Biochemist: What is the target, and where does the binder sit?

Structural biologist: It is a putative plasmid stability protein from Cyanophyceae, possibly just one domain. The binder, a nanobody, covers a strand and neighboring helical surface, where hydrophobic side chains lie among charged ones.

Biochemist: Here are the sequences, each numbered sequentially, without an antibody numbering scheme.

Target: MSYSVFLAPAAERQLKKLPNKVKAQIVPILKTLTDDPHPSGSAKLKGAEDLWKIRKGAYRVIYQIQDKKLTILVVNIAHRRDVYKDKS

Starting nanobody: EVQLVESGGGLVQPGGSLRLSCAASGFTLNIYSIAWFRQAPGKEREGVSGINTVDGSTYYADSVKGRFTISSDNAKNTVYLQMNSLRPEDTAVYYCARSRSIFIPSLRLSEYGYWGKGTLVTVSS

Predicted starting complex, target first:
Amino acid sequence: MSYSVFLAPAAERQLKKLPNKVKAQIVPILKTLTDDPHPSGSAKLKGAEDLWKIRKGAYRVIYQIQDKKLTILVVNIAHRRDVYKDKS
Amino acid sequence: EVQLVESGGGLVQPGGSLRLSCAASGFTLNIYSIAWFRQAPGKEREGVSGINTVDGSTYYADSVKGRFTISSDNAKNTVYLQMNSLRPEDTAVYYCARSRSIFIPSLRLSEYGYWGKGTLVTVSS
């Protein structure tokens, strides 16, 4: 069973700005979501929209699973430190 | 915004060759599938060839296998279709399209949501 993976506008911009070496680490994670929406190392975020996170090194990917539509919306790709700064 | 601009169409004799180009902008080329579709008069638009620009995987309709070659130049944000051994039945408007989602291995029309205006290829003696 395969999921269609979409990037929200913010995630698109964030991915485009990543250094090529980091992008090479993040892109395989996004590809894994097409086959497995809950890969090893994923964790649920609390919330009404069924949000999940995956960490890779200093970065994390936030995504939403829409099981009825077999779709995943990647909402954020950010450096872990930047996320902590914006938490307030 | 997503833009796709095709070029390279024209008139060519049977057995001839053409190279189509699709210049892409407004998105990260190397995670989406780009495909060529074609529509001949009186026929439905059909998939011709596609490429996943991440891993270089390529897909071809049976009718063009061995004759057409799709490739990408990610530095130029451009996808190419080399068409060899052209036949009159290859006559059509050729469209470049980008997938709606990332990593699709498909030539299904419904999976593509961003389209160029097309370039005409006519194969006639």

Which target residues form the site, and how are mutants judged?

Structural biologist: The strand contributes Ser4, Val5, Phe6 and Leu7, and the helices Glu12, Leu15, Lys16, Lys23, Val27, Leu30, Lys31 and Thr34. All structures and outcomes come from comparing computer predictions, and none is measured. Each nanobody mutant is judged against the parent, the best design so far.

Biochemist: What does F103Q do in CDR3?

Structural biologist: The binder's Phe103 lies against the target's Val27, Leu30, Lys31 and Thr34. With glutamine, the mutant ranks worse. It has no reliable modelled position, but a polar amide probably suits this largely nonpolar patch poorly.

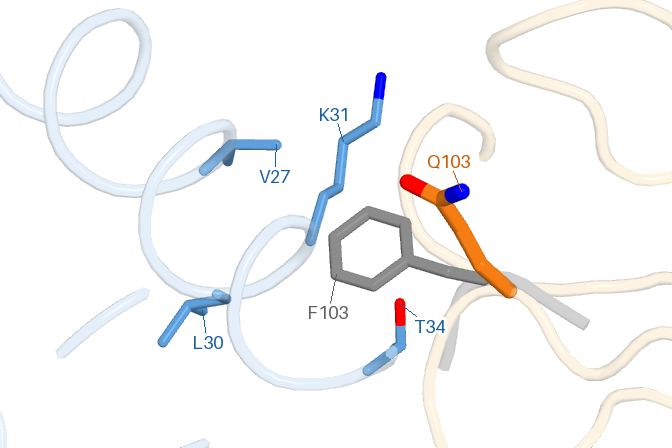
F103Q beside target Val27, Leu30, Lys31 and Thr34, with the old side chain gray, the new one orange and target residues blue. Throughout, dashed lines are the polar contacts of just the one model drawn; only those that persist from model to model count as bonds in the text.

Biochemist: And F103Y, which adds a hydroxyl to the ring on that patch?

Structural biologist: Predicted affinity decreases, and the placement is again uncertain. The hydroxyl may be hard to accommodate, so aromatic character alone does not seem sufficient.

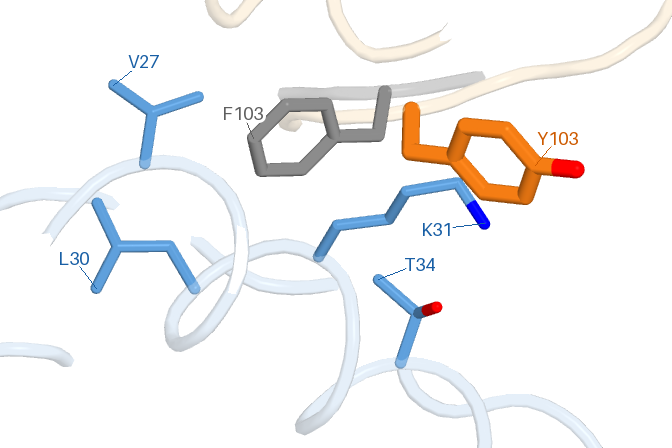
F103Y with target Val27, Leu30, Lys31 and Thr34.

Biochemist: What about I31V/F103L?

Structural biologist: Ile31, in CDR1, touches the target's Leu7, Leu15 and Val27, while Phe103 covers its helical patch. Computed binding goes down, with no dependable pose. Both substitutions shrink a hydrophobic side chain and could loosen the fit, but their effects cannot be separated.

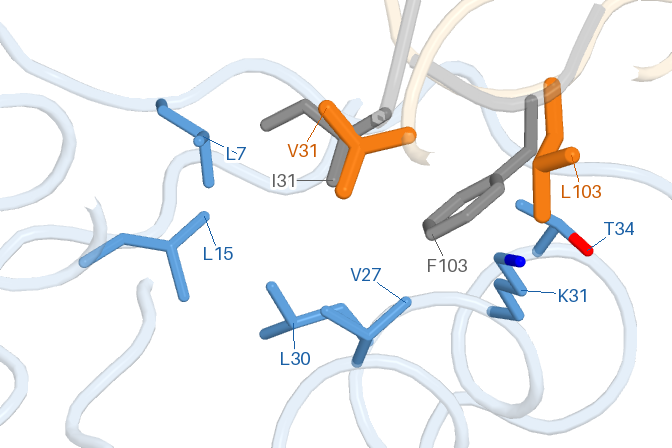
I31V/F103L with target Leu7, Leu15, Val27, Leu30, Lys31 and Thr34.

Biochemist: How does I31S fare?

Structural biologist: It changes only the isoleucine contacting target Leu7, Leu15 and Val27, and it ranks far worse. The complex is not confidently modelled. Serine is small and polar, so it presumably leaves that hydrophobic cluster poorly covered.

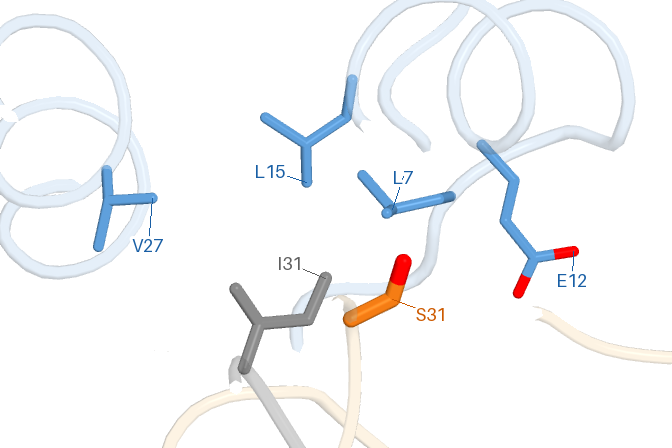
I31S with target Leu7, Glu12, Leu15 and Val27.

Biochemist: What happens with Y32D/F103L?

Structural biologist: Tyr32, in CDR1, rests against the target's Glu12 and hydrogen-bonds to it, and Phe103 lies on the helical patch. The pair is predicted to diminish binding greatly, and no trustworthy pose emerges. Aspartate could repel Glu12, though the leucine may share the responsibility.

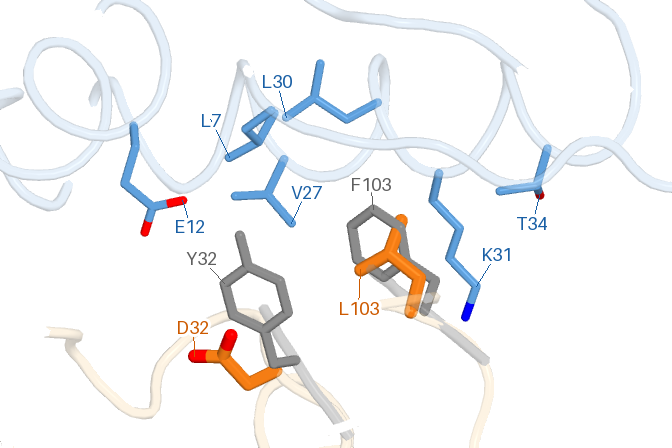
Y32D/F103L laid onto the parent's pose, with target Leu7, Glu12, Val27, Leu30, Lys31 and Thr34.

Biochemist: What does N52I do in CDR2?

Structural biologist: Asn52 has no consistent contact with the target. The mutant ranks better and becomes the parent. Ile52 makes no lasting contact either, but the binder's Thr28 now meets target Leu15, while Phe103 loses Val27 and Thr34, keeping Leu30 and Lys31. The contacts do not explain the gain, which may be an indirect effect on loop shape.

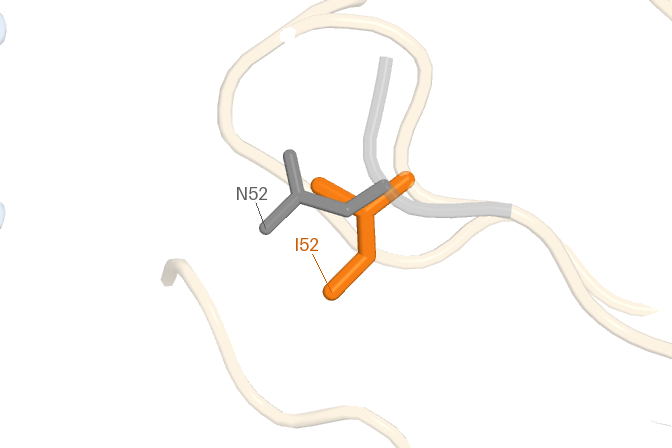
N52I, with no target residue close enough to be drawn.

Biochemist: On that parent, what about D55V?

Structural biologist: Asp55, in CDR2, forms a salt bridge with the target's Lys31. Predicted affinity is essentially unchanged, so the parent stays. Valine leans against Lys31, and Phe103 regains target Val27 and Thr34. Lysine has a long hydrocarbon stem, and nonpolar contact may make up for the lost charge pair.

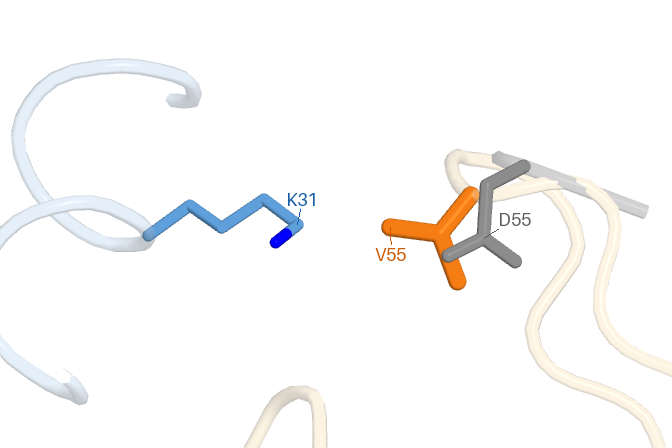
D55V with target Lys31.

Biochemist: And S101T/F103T, both in CDR3?

Structural biologist: Ser101 touches Ser4 and Phe6 on the target's strand, and Phe103 touches Leu30 and Lys31. Computed binding goes down sharply, leaving the pose unresolved. Losing the ring is a plausible cause, but a branched side chain at 101 might also crowd the strand.

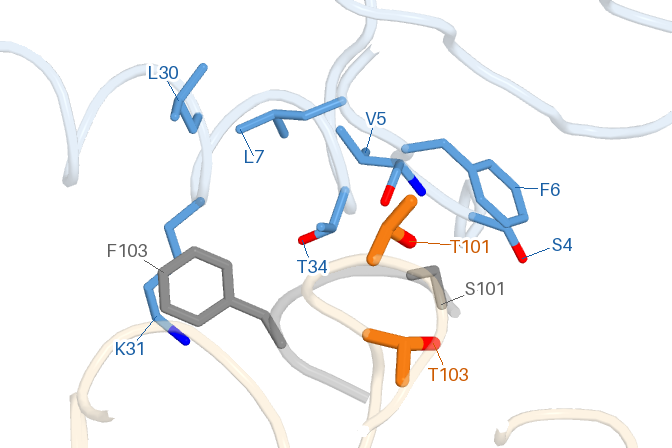
S101T/F103T laid onto the parent's pose, with target Ser4, Val5, Phe6, Leu7, Leu30, Lys31 and Thr34.

Biochemist: What if D55W replaces the aspartate paired with target Lys31?

Structural biologist: That mutant ranks worse. Tryptophan lies against Lys31 and Phe103 recovers target Val27 and Thr34, much as with valine. The contacts therefore do not account for the difference, although the bulky indole may fit less comfortably.

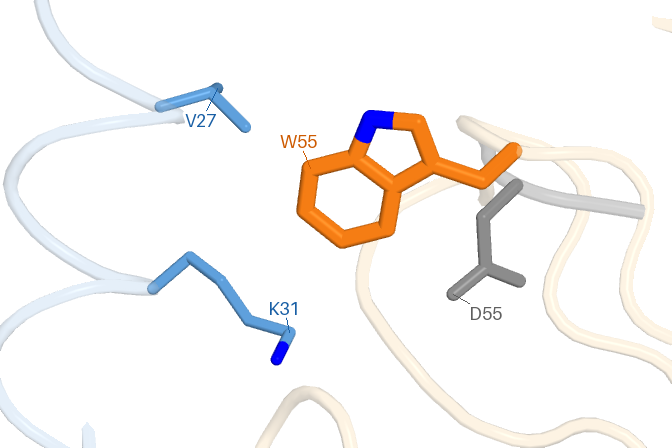
D55W with target Val27 and Lys31.

Biochemist: How does D55S/F103Y compare?

Structural biologist: Both original residues contact the target's Lys31, Asp55 through its salt bridge and Phe103 while also touching Leu30. Predicted affinity decreases steeply. Ser55 has no stable contact, and Tyr103 meets Lys31 and Thr34 but leaves Leu30. Giving up the charge pair and a hydrophobic contact together may be costly.

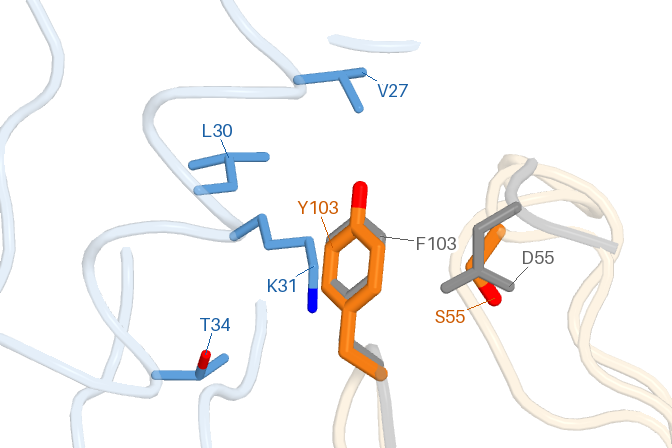
D55S/F103Y with target Val27, Leu30, Lys31 and Thr34.

Biochemist: What does F103W do?

Structural biologist: It enlarges the ring that sits on target Leu30 and Lys31, and the mutant ranks far worse. Tryptophan keeps both contacts and also reaches Val27, so lost contact is not the explanation. Its shape may simply match the surface less well.

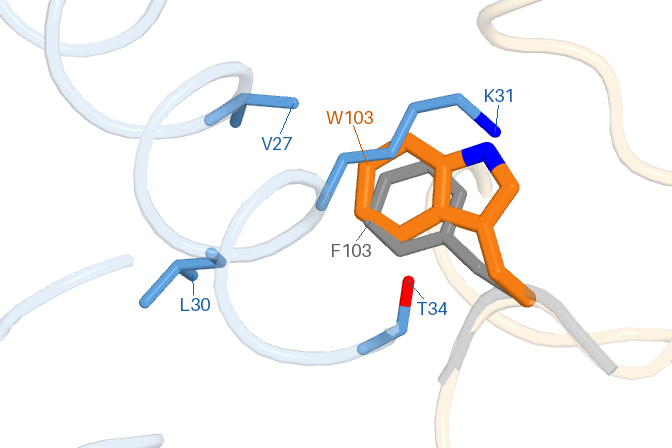
F103W with target Val27, Leu30, Lys31 and Thr34.

Biochemist: Back in CDR1, what about Y32N?

Structural biologist: Tyr32 offers the target's Glu12 both its ring and a hydrogen bond. Asparagine is predicted to diminish binding. It makes no persistent contact, and the nanobody shifts. The binder's Thr28 loses Leu15 and its backbone hydrogen bond to Glu12, Ile31 trades Val27 for Glu12 and Lys16, and Val54 meets Val27. Asparagine is probably too short to hold the loop as tyrosine does.

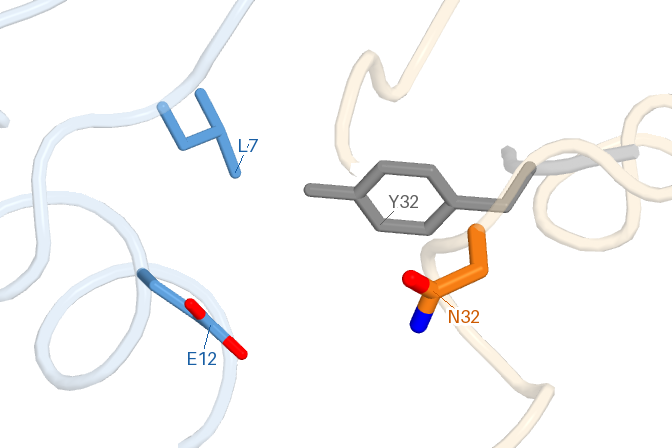
Y32N with target Leu7 and Glu12.

Biochemist: And Y32K, putting a positive charge where tyrosine meets target Glu12?

Structural biologist: Computed binding goes down a long way, and the nanobody has no well-defined placement. An opposite charge is apparently not enough. A flexible lysine may be unable to reproduce the rigid ring and positioned hydroxyl.

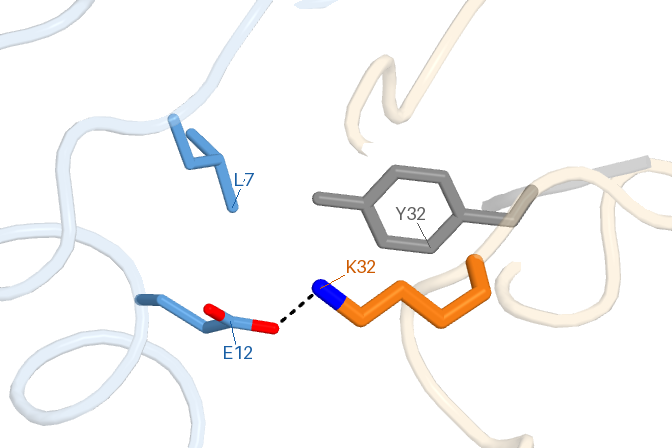
Y32K with target Leu7 and Glu12.

Biochemist: What does F103Y do alone in the N52I parent, where the ring touches target Leu30 and Lys31?

Structural biologist: It ranks worse. Tyrosine exchanges Leu30 for Thr34 and keeps Lys31, while the binder's Thr28 gains a hydrogen bond to Glu12. The hydroxyl may steer the ring away from Leu30. Since D55S/F103Y falls further, the serine probably adds a cost of its own there.

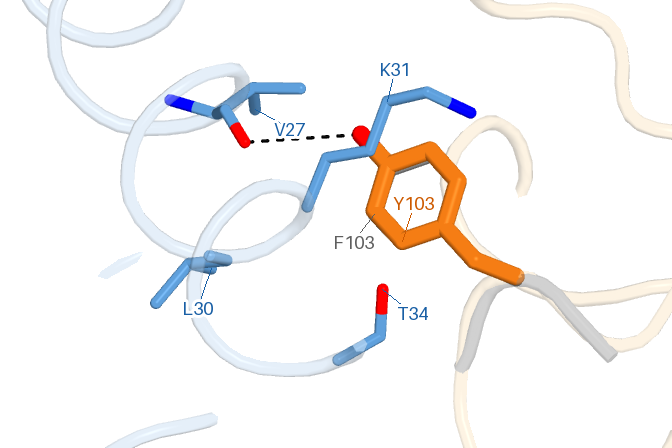
F103Y in the N52I parent, with target Val27, Leu30, Lys31 and Thr34.

Biochemist: And F103L alone, against the same target residues?

Structural biologist: Predicted affinity decreases markedly. Leucine still touches Leu30 and Lys31, and the binder's Val54 picks up Val27, so the contacts give no clear reason. A flat phenyl ring may cover the patch more closely than a branched chain.

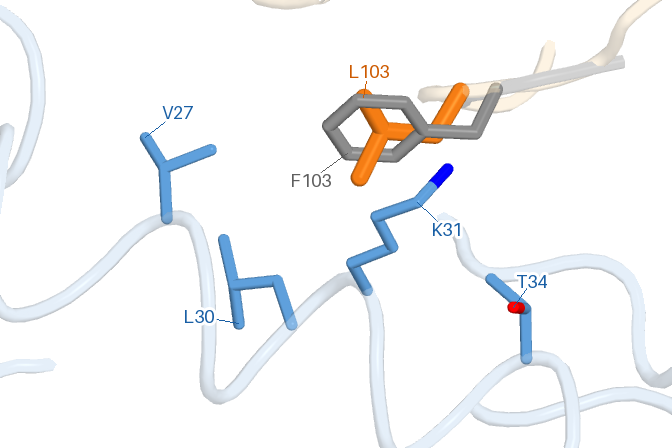
F103L with target Val27, Leu30, Lys31 and Thr34.

Biochemist: What about F103E, which swaps the ring on target Leu30 and Lys31 for an acid?

Structural biologist: The mutant ranks far worse and has no credible pose. Glutamate could in principle pair with Lys31, but placing a charge against Leu30 and losing the ring probably costs much more.

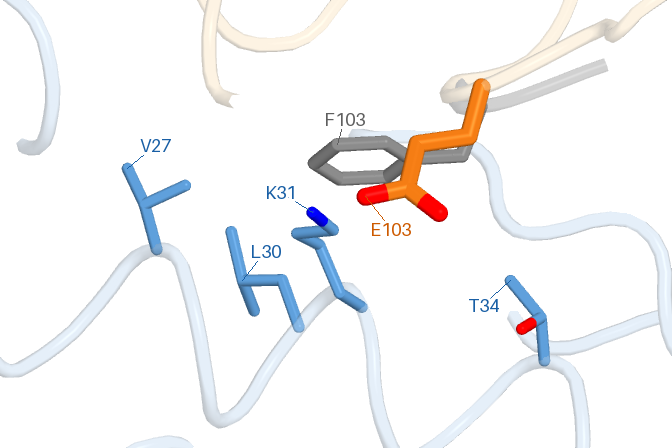
F103E with target Val27, Leu30, Lys31 and Thr34.

Biochemist: How does V54D fare in CDR2?

Structural biologist: Val54 touches the target's Val27 in the starting design but has no regular contact in this parent. Computed binding goes up substantially, and the mutant becomes the parent. Asp54 only grazes Val27 and Lys31, while Phe103 regains Val27. Such light contact hardly explains the gain. Extra negative charge near Lys31 may help, though no new salt bridge appears.

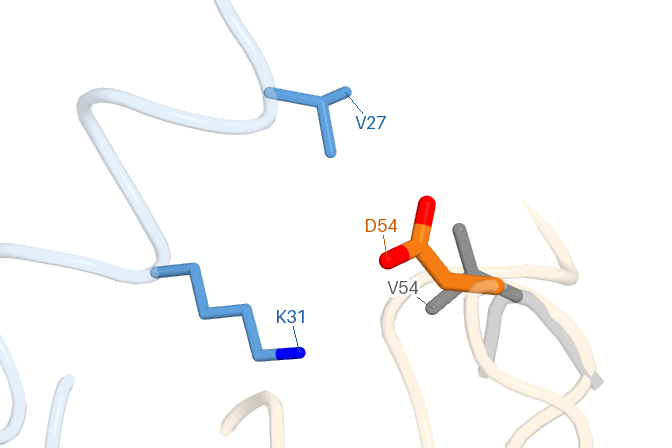
V54D with target Val27 and Lys31.

Biochemist: What happens with S101A/I104K in CDR3?

Structural biologist: Ser101 touches the target's Ser4 and Phe6, whereas Ile104 has no sustained contact. The pair is predicted to boost binding and is carried forward. Ala101 keeps only Phe6, and Lys104 hydrogen-bonds to Ser4. A methyl group beside the ring and a donor beside the hydroxyl may suit the strand better, but neither substitution can be credited alone.

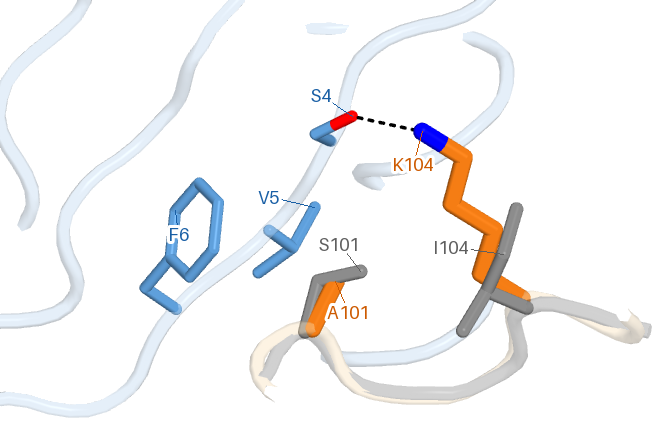
S101A/I104K with target Ser4, Val5 and Phe6.

Biochemist: And R100Y, in the same loop?

Structural biologist: Arg100 lies alongside the target's Phe6. The mutant ranks about the same, so arginine stays. Tyrosine also contacts Phe6, which suggests that either broad side chain can serve and that the charge matters little.

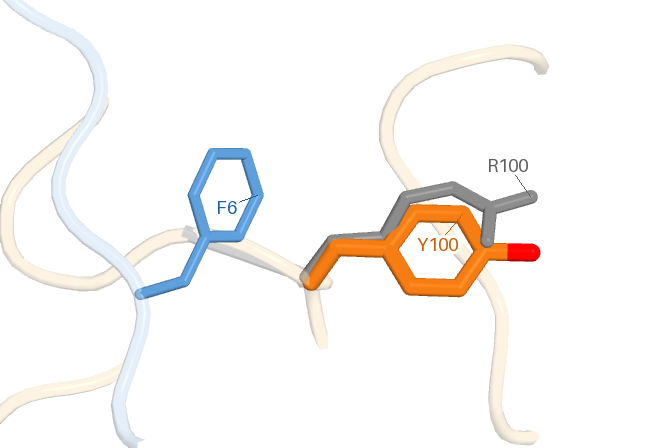
R100Y with target Phe6.

Biochemist: Which design is best overall?

Structural biologist: The one carrying N52I/V54D/S101A/I104K. It ranks far better than the start, and its interface is predicted with confidence.

Final nanobody: EVQLVESGGGLVQPGGSLRLSCAASGFTLNIYSIAWFRQAPGKEREGVSGIITDDGSTYYADSVKGRFTISSDNAKNTVYLQMNSLRPEDTAVYYCARSRAIFKPSLRLSEYGYWGKGTLVTVSS

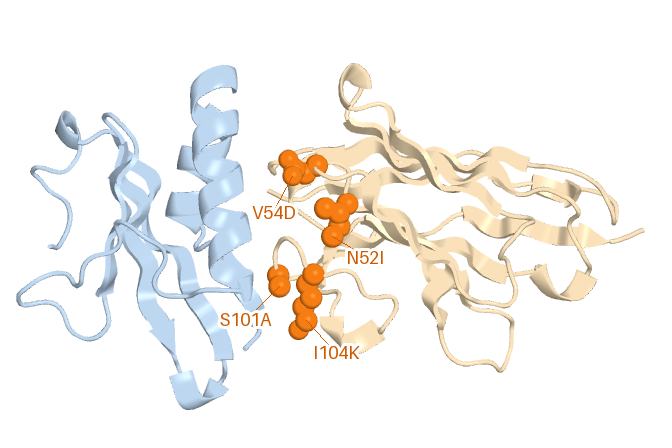
The whole final complex, with the target pale blue, the binder pale orange and the side chains that differ from the start as orange spheres.

Biochemist: So what does this target want from a binder?

Structural biologist: The predictions favor hydrophobic cover for its nonpolar surface, with polar partners around it. The binder's Ile102, never substituted, makes a backbone-to-backbone hydrogen bond with target Val5 and contacts Val5, Leu7 and Leu30. Phe103, finally resting on target Val27 and Lys31, ranks above every replacement tried, and Ile31 adds hydrophobic contact with Val27.

The target's Glu12 is held by the binder's Tyr32, the backbone of Thr28 and a salt bridge from Arg98. Along the strand, the favored combination is a small Ala101 against target Phe6 and Lys104 bonding to Ser4, with arginine or tyrosine at 100. Near target Lys31, the predictions favor aspartate at binder position 54 and accept aspartate or valine at 55. They also prefer isoleucine at 52, away from direct contact.

They argue against replacing the binder's Phe103, even with another aromatic, exchanging Tyr32 for a short or charged residue, putting a small polar residue at 31, or using tryptophan and probably serine at 55.